# Substitutions in a nanobody against a Rothia Hsp90 ATPase activator homologue

The target is the Activator of Hsp90 ATPase homologue 1/2-like C-terminal domain-containing protein from Rothia.

Target sequence: MNFDFDTIALEQVLTFTHDFEATPEALYEAFTSAELLPQWFGPEGFTVPLDTVDIEVREGGPQKFVMVSEENPEFTSPVNGTFHKLVPGELIEGYEAIGVELAETHGMEEGSYFLNRTAFQKIDENTTRVTITQGPMDPAMHEMATAGWKSSFNKLNRILAA

Starting nanobody, numbered sequentially along the chain: QVQLVESGGGLVQPGGSLRLSCAASRSKEVRFDVGWYRQAPGKERESVASHFTGIEDEYADSVKGRFTISRDNAKNTVYLQMNSLKPEDTAVYYCTTLFFGGSLSSWGQGTQVTVSS

The predicted pose of the binder on its target:
Amino acid sequence: MNFDFDTIALEQVLTFTHDFEATPEALYEAFTSAELLPQWFGPEGFTVPLDTVDIEVREGGPQKFVMVSEENPEFTSPVNGTFHKLVPGELIEGYEAIGVELAETHGMEEGSYFLNRTAFQKIDENTTRVTITQGPMDPAMHEMATAGWKSSFNKLNRILAA
Amino acid sequence: QVQLVESGGGLVQPGGSLRLSCAASRSKEVRFDVGWYRQAPGKERESVASHFTGIEDEYADSVKGRFTISRDNAKNTVYLQMNSLKPEDTAVYYCTTLFFGGSLSSWGQGTQVTVSS
Repeated sequence: MNFDFDTIALEQVLTFTHDFEATPEALYEAFTSAELLPQWFGPEGFTVPLDTVDIEVREGGPQKFVMVSEENPEFTSPVNGTFHKLVPGELIEGYEAIGVELAETHGMEEGSYFLNRTAFQKIDENTTRVTITQGPMDPAMHEMATAGWKSSFNKLNRILAA
Repeated sequence: QVQLVESGGGLVQPGGSLRLSCAASRSKEVRFDVGWYRQAPGKERESVASHFTGIEDEYADSVKGRFTISRDNAKNTVYLQMNSLKPEDTAVYYCTTLFFGGSLSSWGQGTQVTVSS
């Protein structure tokens, strides 16, 4: 696997930031903990059942879980990721392998990966900036993907305040 | 990963209506959040309408009031109702799951809509 955003065309890379009143360490734990992540991950209206969670916080470990619609529980959205690089309190990199069928259907190369990076930067005594970087992603999708992340972050803010 | 398939396109006169369908190729894993996009010849692909759980449905200014997203949960199908169609609505229309949290979304073949007298 070649984890390198520089090989992805710049317009195909989503990046945005969000500032939290929390420490980098607390945020890193929220993104990696099999106990915490299910409490907040997914836009408003989704839950993550604990029995779908398979997270092992190590290079090559799984980052897998399923978001389930509260209103229509038969509708699900799985995340089938793998951790690539982990630096506690600073960085989470992961990927999802693209299957041969999807690669052929959408003109992507076999063995392609969807890359994810979450970075944590303390910007003052009480504030940590989270930077999300993902790709390849069609530019037409970037605005709605950002909105989905920020909807999920509303839930994260609530558990951090508790 | 779920592949979404668009259908329902066709040739229609200005002022007419069409209903596009977006259905998953595998019914067990359907992402509920869907975006509709379109691409006219020689133009970039643009967002038309979207449904994201917890957020009100959004529409491009050029289609607001004329297009409506709806869903049939029993069929795992999302629809785009297109009313008062104009020649500038002519394009290939695509649906895809909205991208979230590391899940991959991809484009299907699309469905052609042509608005012409």

No experimental data stand behind these structures and binding outcomes; all are predictions.

Mutant 1. The entry for V30D+F100L reads: predicted to be unfavorable for binding. In the starting design, V30 in CDR1 rests against target F75, while F100 in CDR3 sits among target F41, G42, P43, M67, G148, W149 and S152. Leucine may underfill that largely nonpolar pocket, and aspartate puts a charge beside a ring. The mutant cannot be placed reliably on the target, so both explanations remain conjecture. The starting design stays the incumbent, the best so far.

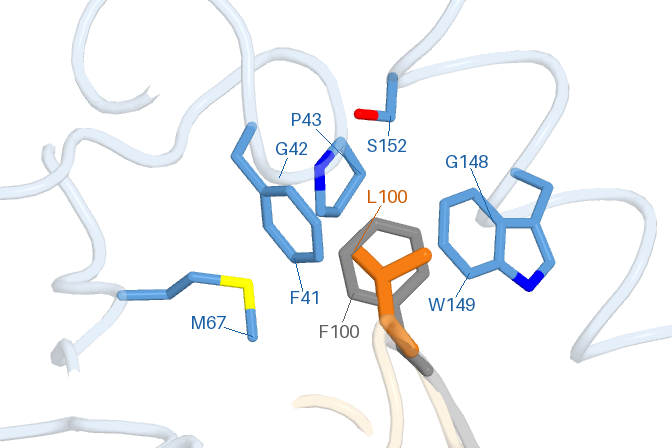
F100L is shown with the old side chain in gray, the new one in orange and target residues, including F41, P43, M67 and W149, in blue. Here and below, any dashes link polar atoms that lie close in one sampled model; a bond that most other predictions lack is treated as absent in the text.

Mutant 2. In the computational screen, F52D+L104R is predicted to weaken binding. In the incumbent, F52 in CDR2 covers target P43, M144 and G148, and L104 in CDR3 meets target I98 and F114. Both substitutions bring charge to greasy surfaces, where shedding water is probably costly. With no dependable model of the complex, the new contacts are unknown. Neither substitution is kept.

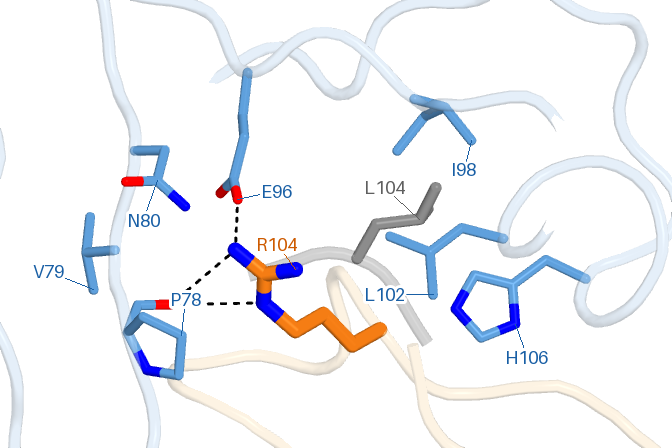
L104R is shown near target V79, E96, I98, L102 and H106.

Mutant 3. Here is the takeaway for V30P+R31T+L98F+F99R: predicted binding improves greatly. In CDR1, P30 lies against target E74 and F75, giving up valine's backbone hydrogen bond to T76, and T31 loses arginine's bond to target S77. In CDR3, F98 meets the helix at target A145, where leucine met M144. R99 leaves phenylalanine's site by target F114, Q134 and M137 to contact F75 and hydrogen-bond to the T76 backbone. Binder G54 and F100 gain backbone bonds to target S151 and S77, respectively. The loops may simply seat better, but no single substitution can take the credit. All four enter the new incumbent.

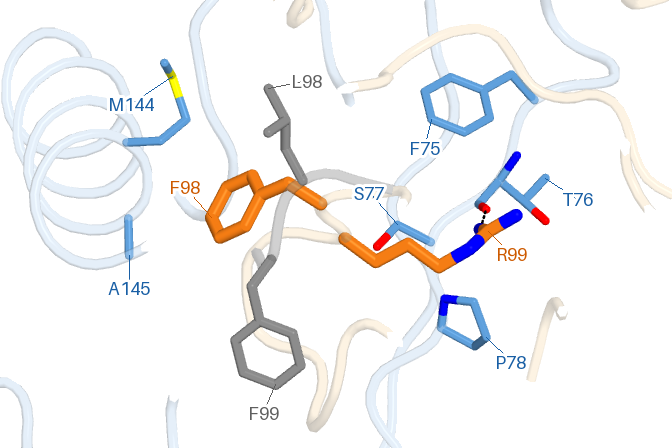
F99R and L98F are shown near target F75, T76, M144 and A145, with the old binder laid onto the new pose.

Mutant 4. Once F52L+T53V is in the sequence, predicted affinity is lower. Within CDR2, L52 keeps phenylalanine's contact with target M144. T53, however, sat against target loop residues G45 and F46, and V53 only grazes E44 and G45. Binder G54 and R99 also lose their hydrogen bonds. Valine is about the size of threonine, so the missing hydroxyl may matter. The incumbent stands.

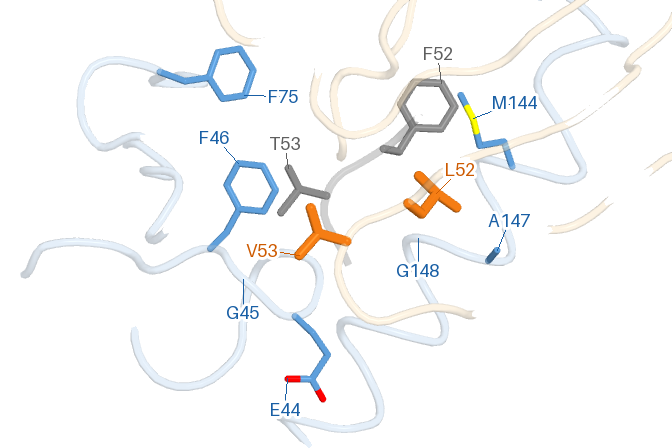
T53V and F52L are shown with target E44, G45, F46 and M144.

Mutant 5. As for P30F+I55V, the binder is expected to end up binding worse. F30 finds no stable partner where proline touched target E74 and F75. In CDR2, I55 lay along the helix at target A147 and G148, whereas the shorter valine just brushes S151. New contacts elsewhere, including a bond from framework Y37 to the target A140 backbone, apparently do not make up for the lost packing. Both substitutions are dropped.

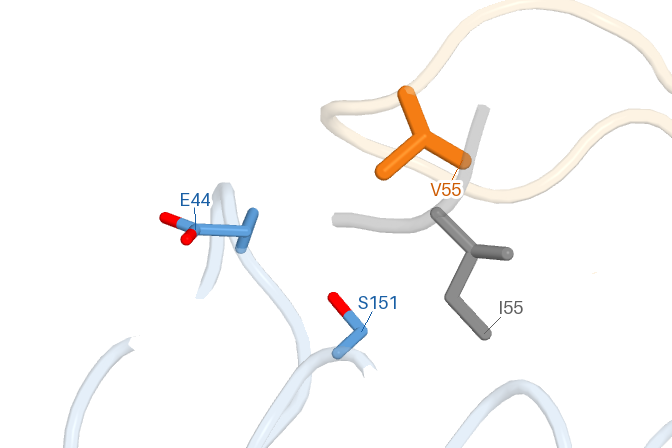
I55V is shown near target E44 and S151, with the old binder laid onto the new pose.

Mutant 6. For R26Q+D33E, the predicted effect on binding is unfavorable. Neither residue at CDR1 position 26 holds on to the target. Nearby, binder D33 lay against target F75, while E33 makes only a glancing contact with P43, and the nanobody shifts its position. Glutamate keeps the charge, so its extra length is a plausible cause. The incumbent is unchanged.

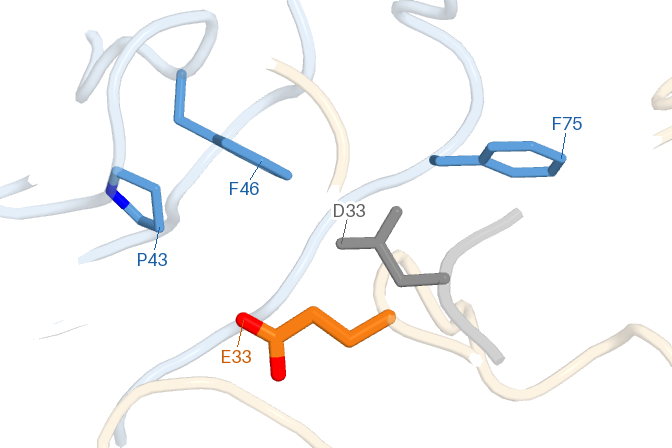
D33E is shown with target P43, F46 and F75.

Mutant 7. The screen predicts that F100T+S105G weakens binding sharply. Of the pocket that binder F100 filled, threonine reaches only target P43 and G148, and the backbone bond to S77 disappears. Further along CDR3, G105 gives up serine's contact with target M141 and makes a backbone bond to H106. The vacated pocket is the likelier problem, since a small polar side chain cannot cover what a phenyl ring does. This pair is discarded.

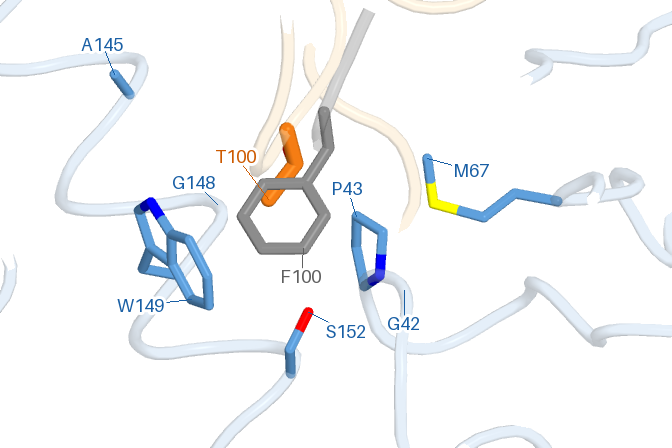
F100T is shown among target G42, P43, M67, G148 and W149.

Mutant 8. The takeaway for F52N+G102Y is that predicted binding deteriorates. Polar N52 hardly meets target M144, on which phenylalanine rested. In CDR3, G102 only skimmed target F114, while tyrosine reaches V79 and E96. Those added contacts come with a shifted pose and the loss of the contact between binder D33 and target F75. Either weaker nonpolar packing at 52 or bulk at 102 could be responsible. Neither is carried forward.

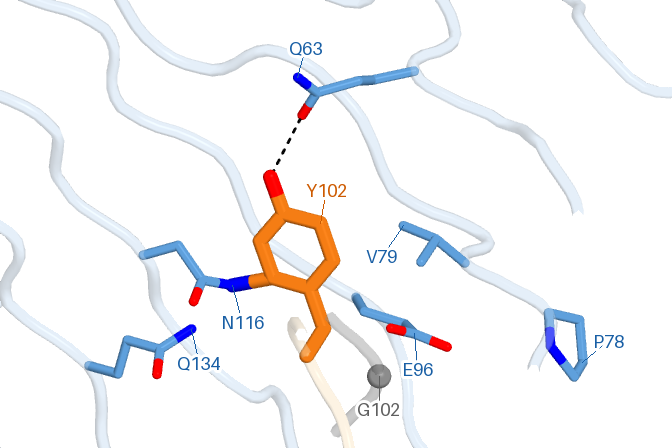
G102Y is shown near target P78, V79, E96 and Q134.

Mutant 9. With R26P+T53Q in the sequence, affinity is expected to be lower. Binder position 26 again makes no lasting contact. Q53 retains threonine's contact with target F46, loses G45 and adds a hydrogen bond to S69, while binder R99 moves its bond from the target T76 backbone to P78. The contacts do not clearly explain the decline, although proline could constrain CDR1 without touching the target. The incumbent remains.

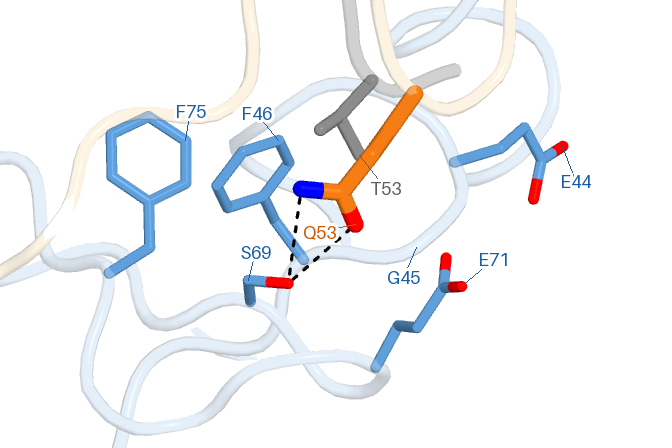
T53Q is shown with target G45, F46 and S69.

Mutant 10. With F52L+G102S, the binder ends up binding better in the prediction. L52 holds target M144 as phenylalanine did, and S102 has no persistent contact in place of glycine's faint one with F114. Binder Y37 moves from target M141 to M144, S50 joins it there, and I55 gains S151, though G54 loses its bond. Leucine may let its neighbors settle against the helix. F52L also appears in mutant 4, which points to T53V as the liability there or to S102 as a help here. This becomes the incumbent.

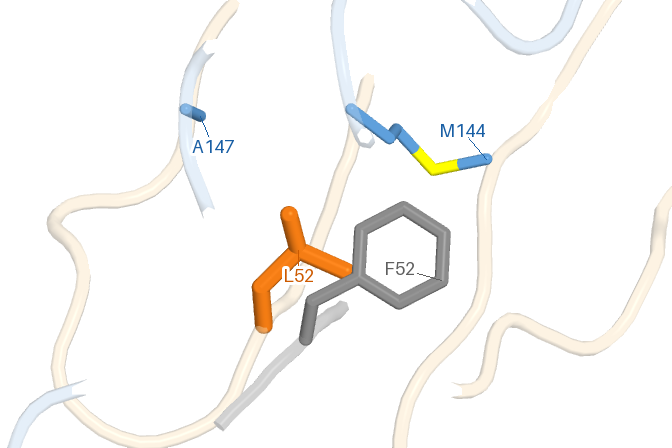
F52L is shown beside target M144 and A147.

Mutant 11. The entry for S103G+S105G reads: predicted to be favorable for binding. In CDR3, S103 lay against target F114 and M137, whereas glycine only skirts M137 and M141. G105 keeps the backbone bond to target H106 but loses M141, and binder L104 loses F114. Thinner contacts do not explain a gain; perhaps glycine permits a less strained loop. The result also supports F100T as the main liability in mutant 7, which shares S105G. Both glycines join the incumbent.

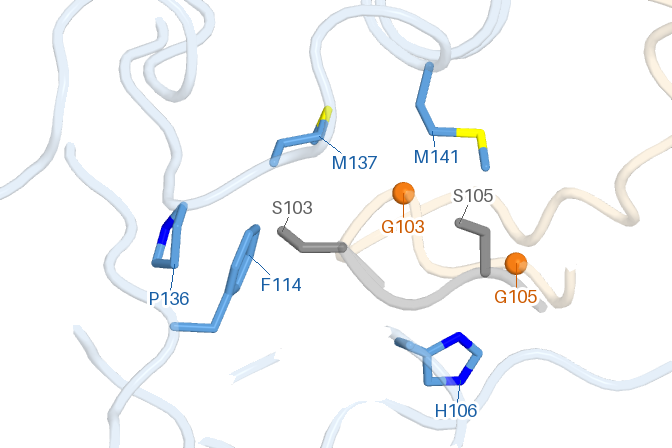
S103G and S105G are shown with target H106, F114, M137 and M141.

Mutant 12. In the screen, D33S+F100Y is predicted to weaken binding severely. S33 lets go of target F75, which aspartate touched. Y100 keeps target P43, M67, G148 and the backbone bond to S77, but loses F41, G42 and W149 while picking up F46. The pocket may have no room or partner for a hydroxyl, though the loosened CDR1 could contribute too. The incumbent keeps D33 and F100.

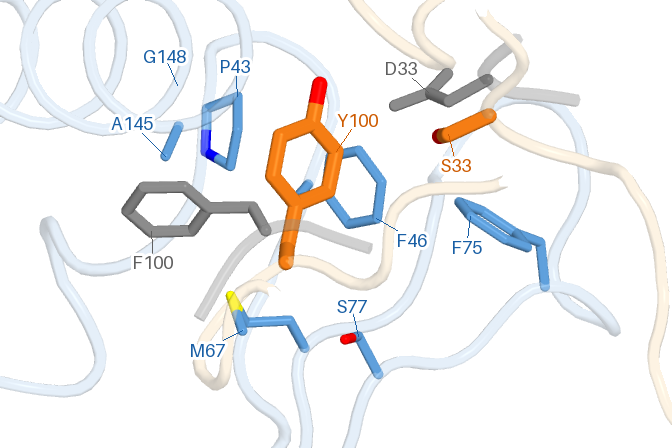
F100Y and D33S are shown with target P43, F46, M67, F75 and G148.

Mutant 13. Here is the takeaway for F32Y+G101P: predicted binding improves. In CDR1, Y32 preserves phenylalanine's contacts with target N72, E74 and F75 and adds a hydrogen bond to E74. In CDR3, P101 keeps glycine's backbone bond to target Q134, and its ring now nestles against F41, V79 and W149. Binder L104 also gains target M108 and F114. Each substitution adds an interaction while retaining the old ones, and proline may stiffen the loop, so either could help. Both pass into the incumbent.

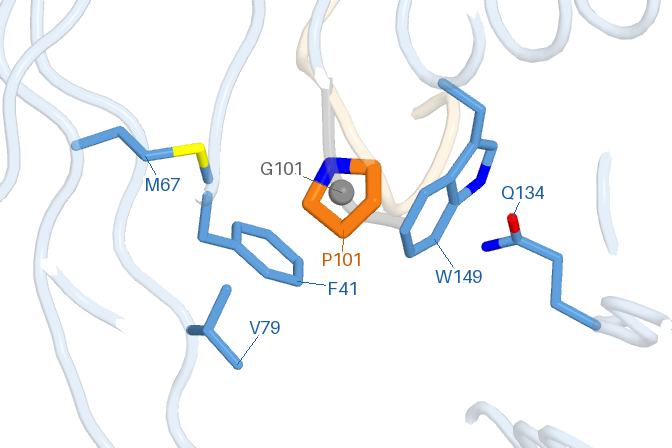
G101P is shown among target F41, M67, V79, Q134 and W149.

Mutant 14. Once T97D+F98H is in place, computed affinity is lower. At the start of CDR3, T97 scarcely reached target M141, and aspartate has no steady partner. F98 spanned target M141, M144 and A145, but histidine retains only M144, and binder P101 loses its bond to Q134. A smaller, more polar ring probably suits this methionine-rich helix less well, though the added charge may also count. Neither substitution is retained.

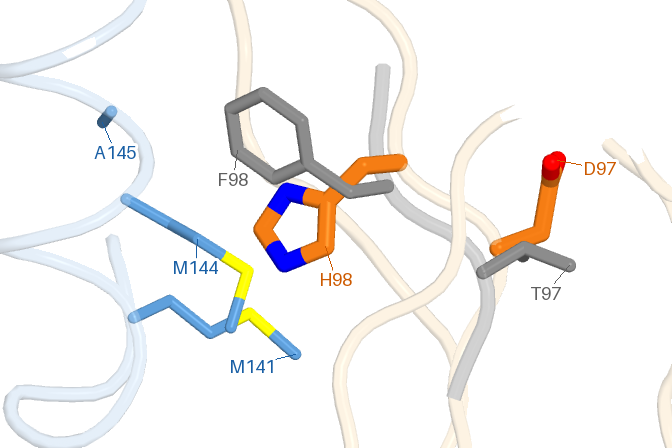
F98H and T97D are shown with target M141, M144 and A145.

Mutant 15. As for P30L+G54S, the binder is predicted to bind much worse. L30 loses proline's contact with target F75, and binder Y32 comes away from N72 and E74, hydrogen bond included. In CDR2, S54 meets target E44 and bonds to its backbone, where glycine had only fleeting contact. Proline may be holding CDR1 in shape, although a cost from replacing flexible glycine cannot be excluded. The incumbent stands.

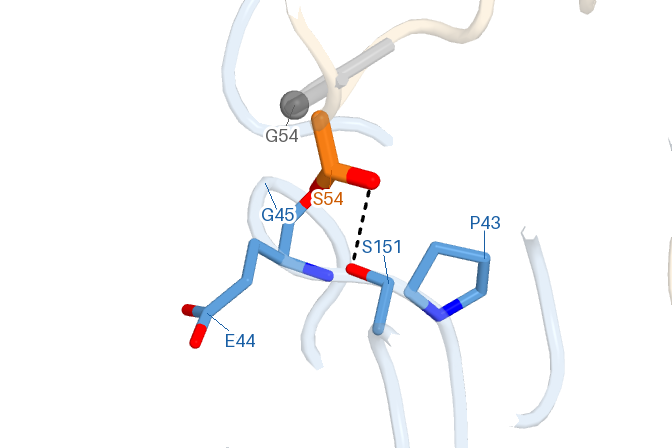
G54S is shown near target P43, E44, G45 and S151.

The best design overall is mutant 13, predicted to bind far better than the start, with a confidently modelled interface. It carries V30P+R31T+F32Y+F52L+L98F+F99R+G101P+G102S+S103G+S105G.

Final sequence: QVQLVESGGGLVQPGGSLRLSCAASRSKEPTYDVGWYRQAPGKERESVASHLTGIEDEYADSVKGRFTISRDNAKNTVYLQMNSLKPEDTAVYYCTTFRFPSGLGSWGQGTQVTVSS

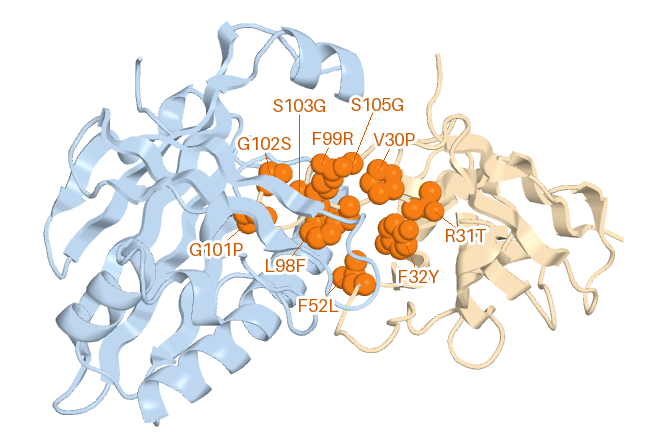
The whole final complex is shown with the target in pale blue, the binder in pale orange and side chains that differ from the start as orange spheres.

The predictions favor nonpolar rings in the target pocket around F41 and W149: phenylalanine at binder position 100, with proline beside it at 101, their backbones bonding to target S77 and Q134. Along the target helix from A140 to S151, they favor hydrophobic F98, L52 and I55, supported by framework Y37 and W107. Binder L104 supplies a nonpolar side chain for target L102, M108 and F114, and small residues suit binder positions 102, 103 and 105. At the target loop around E74 and F75, the preferred binder residues are P30, D33 and a hydrogen-bonding Y32, while T53 suits target G45 and F46.

Because substitutions were always tested in combination, the cautions are inferences. The predictions argue against leucine, threonine or tyrosine at binder position 100, polar or charged residues at 52, 98 and 104, and replacing P30, D33 or T53. They also give little reason to pursue a new hydrogen bond at the expense of existing packing.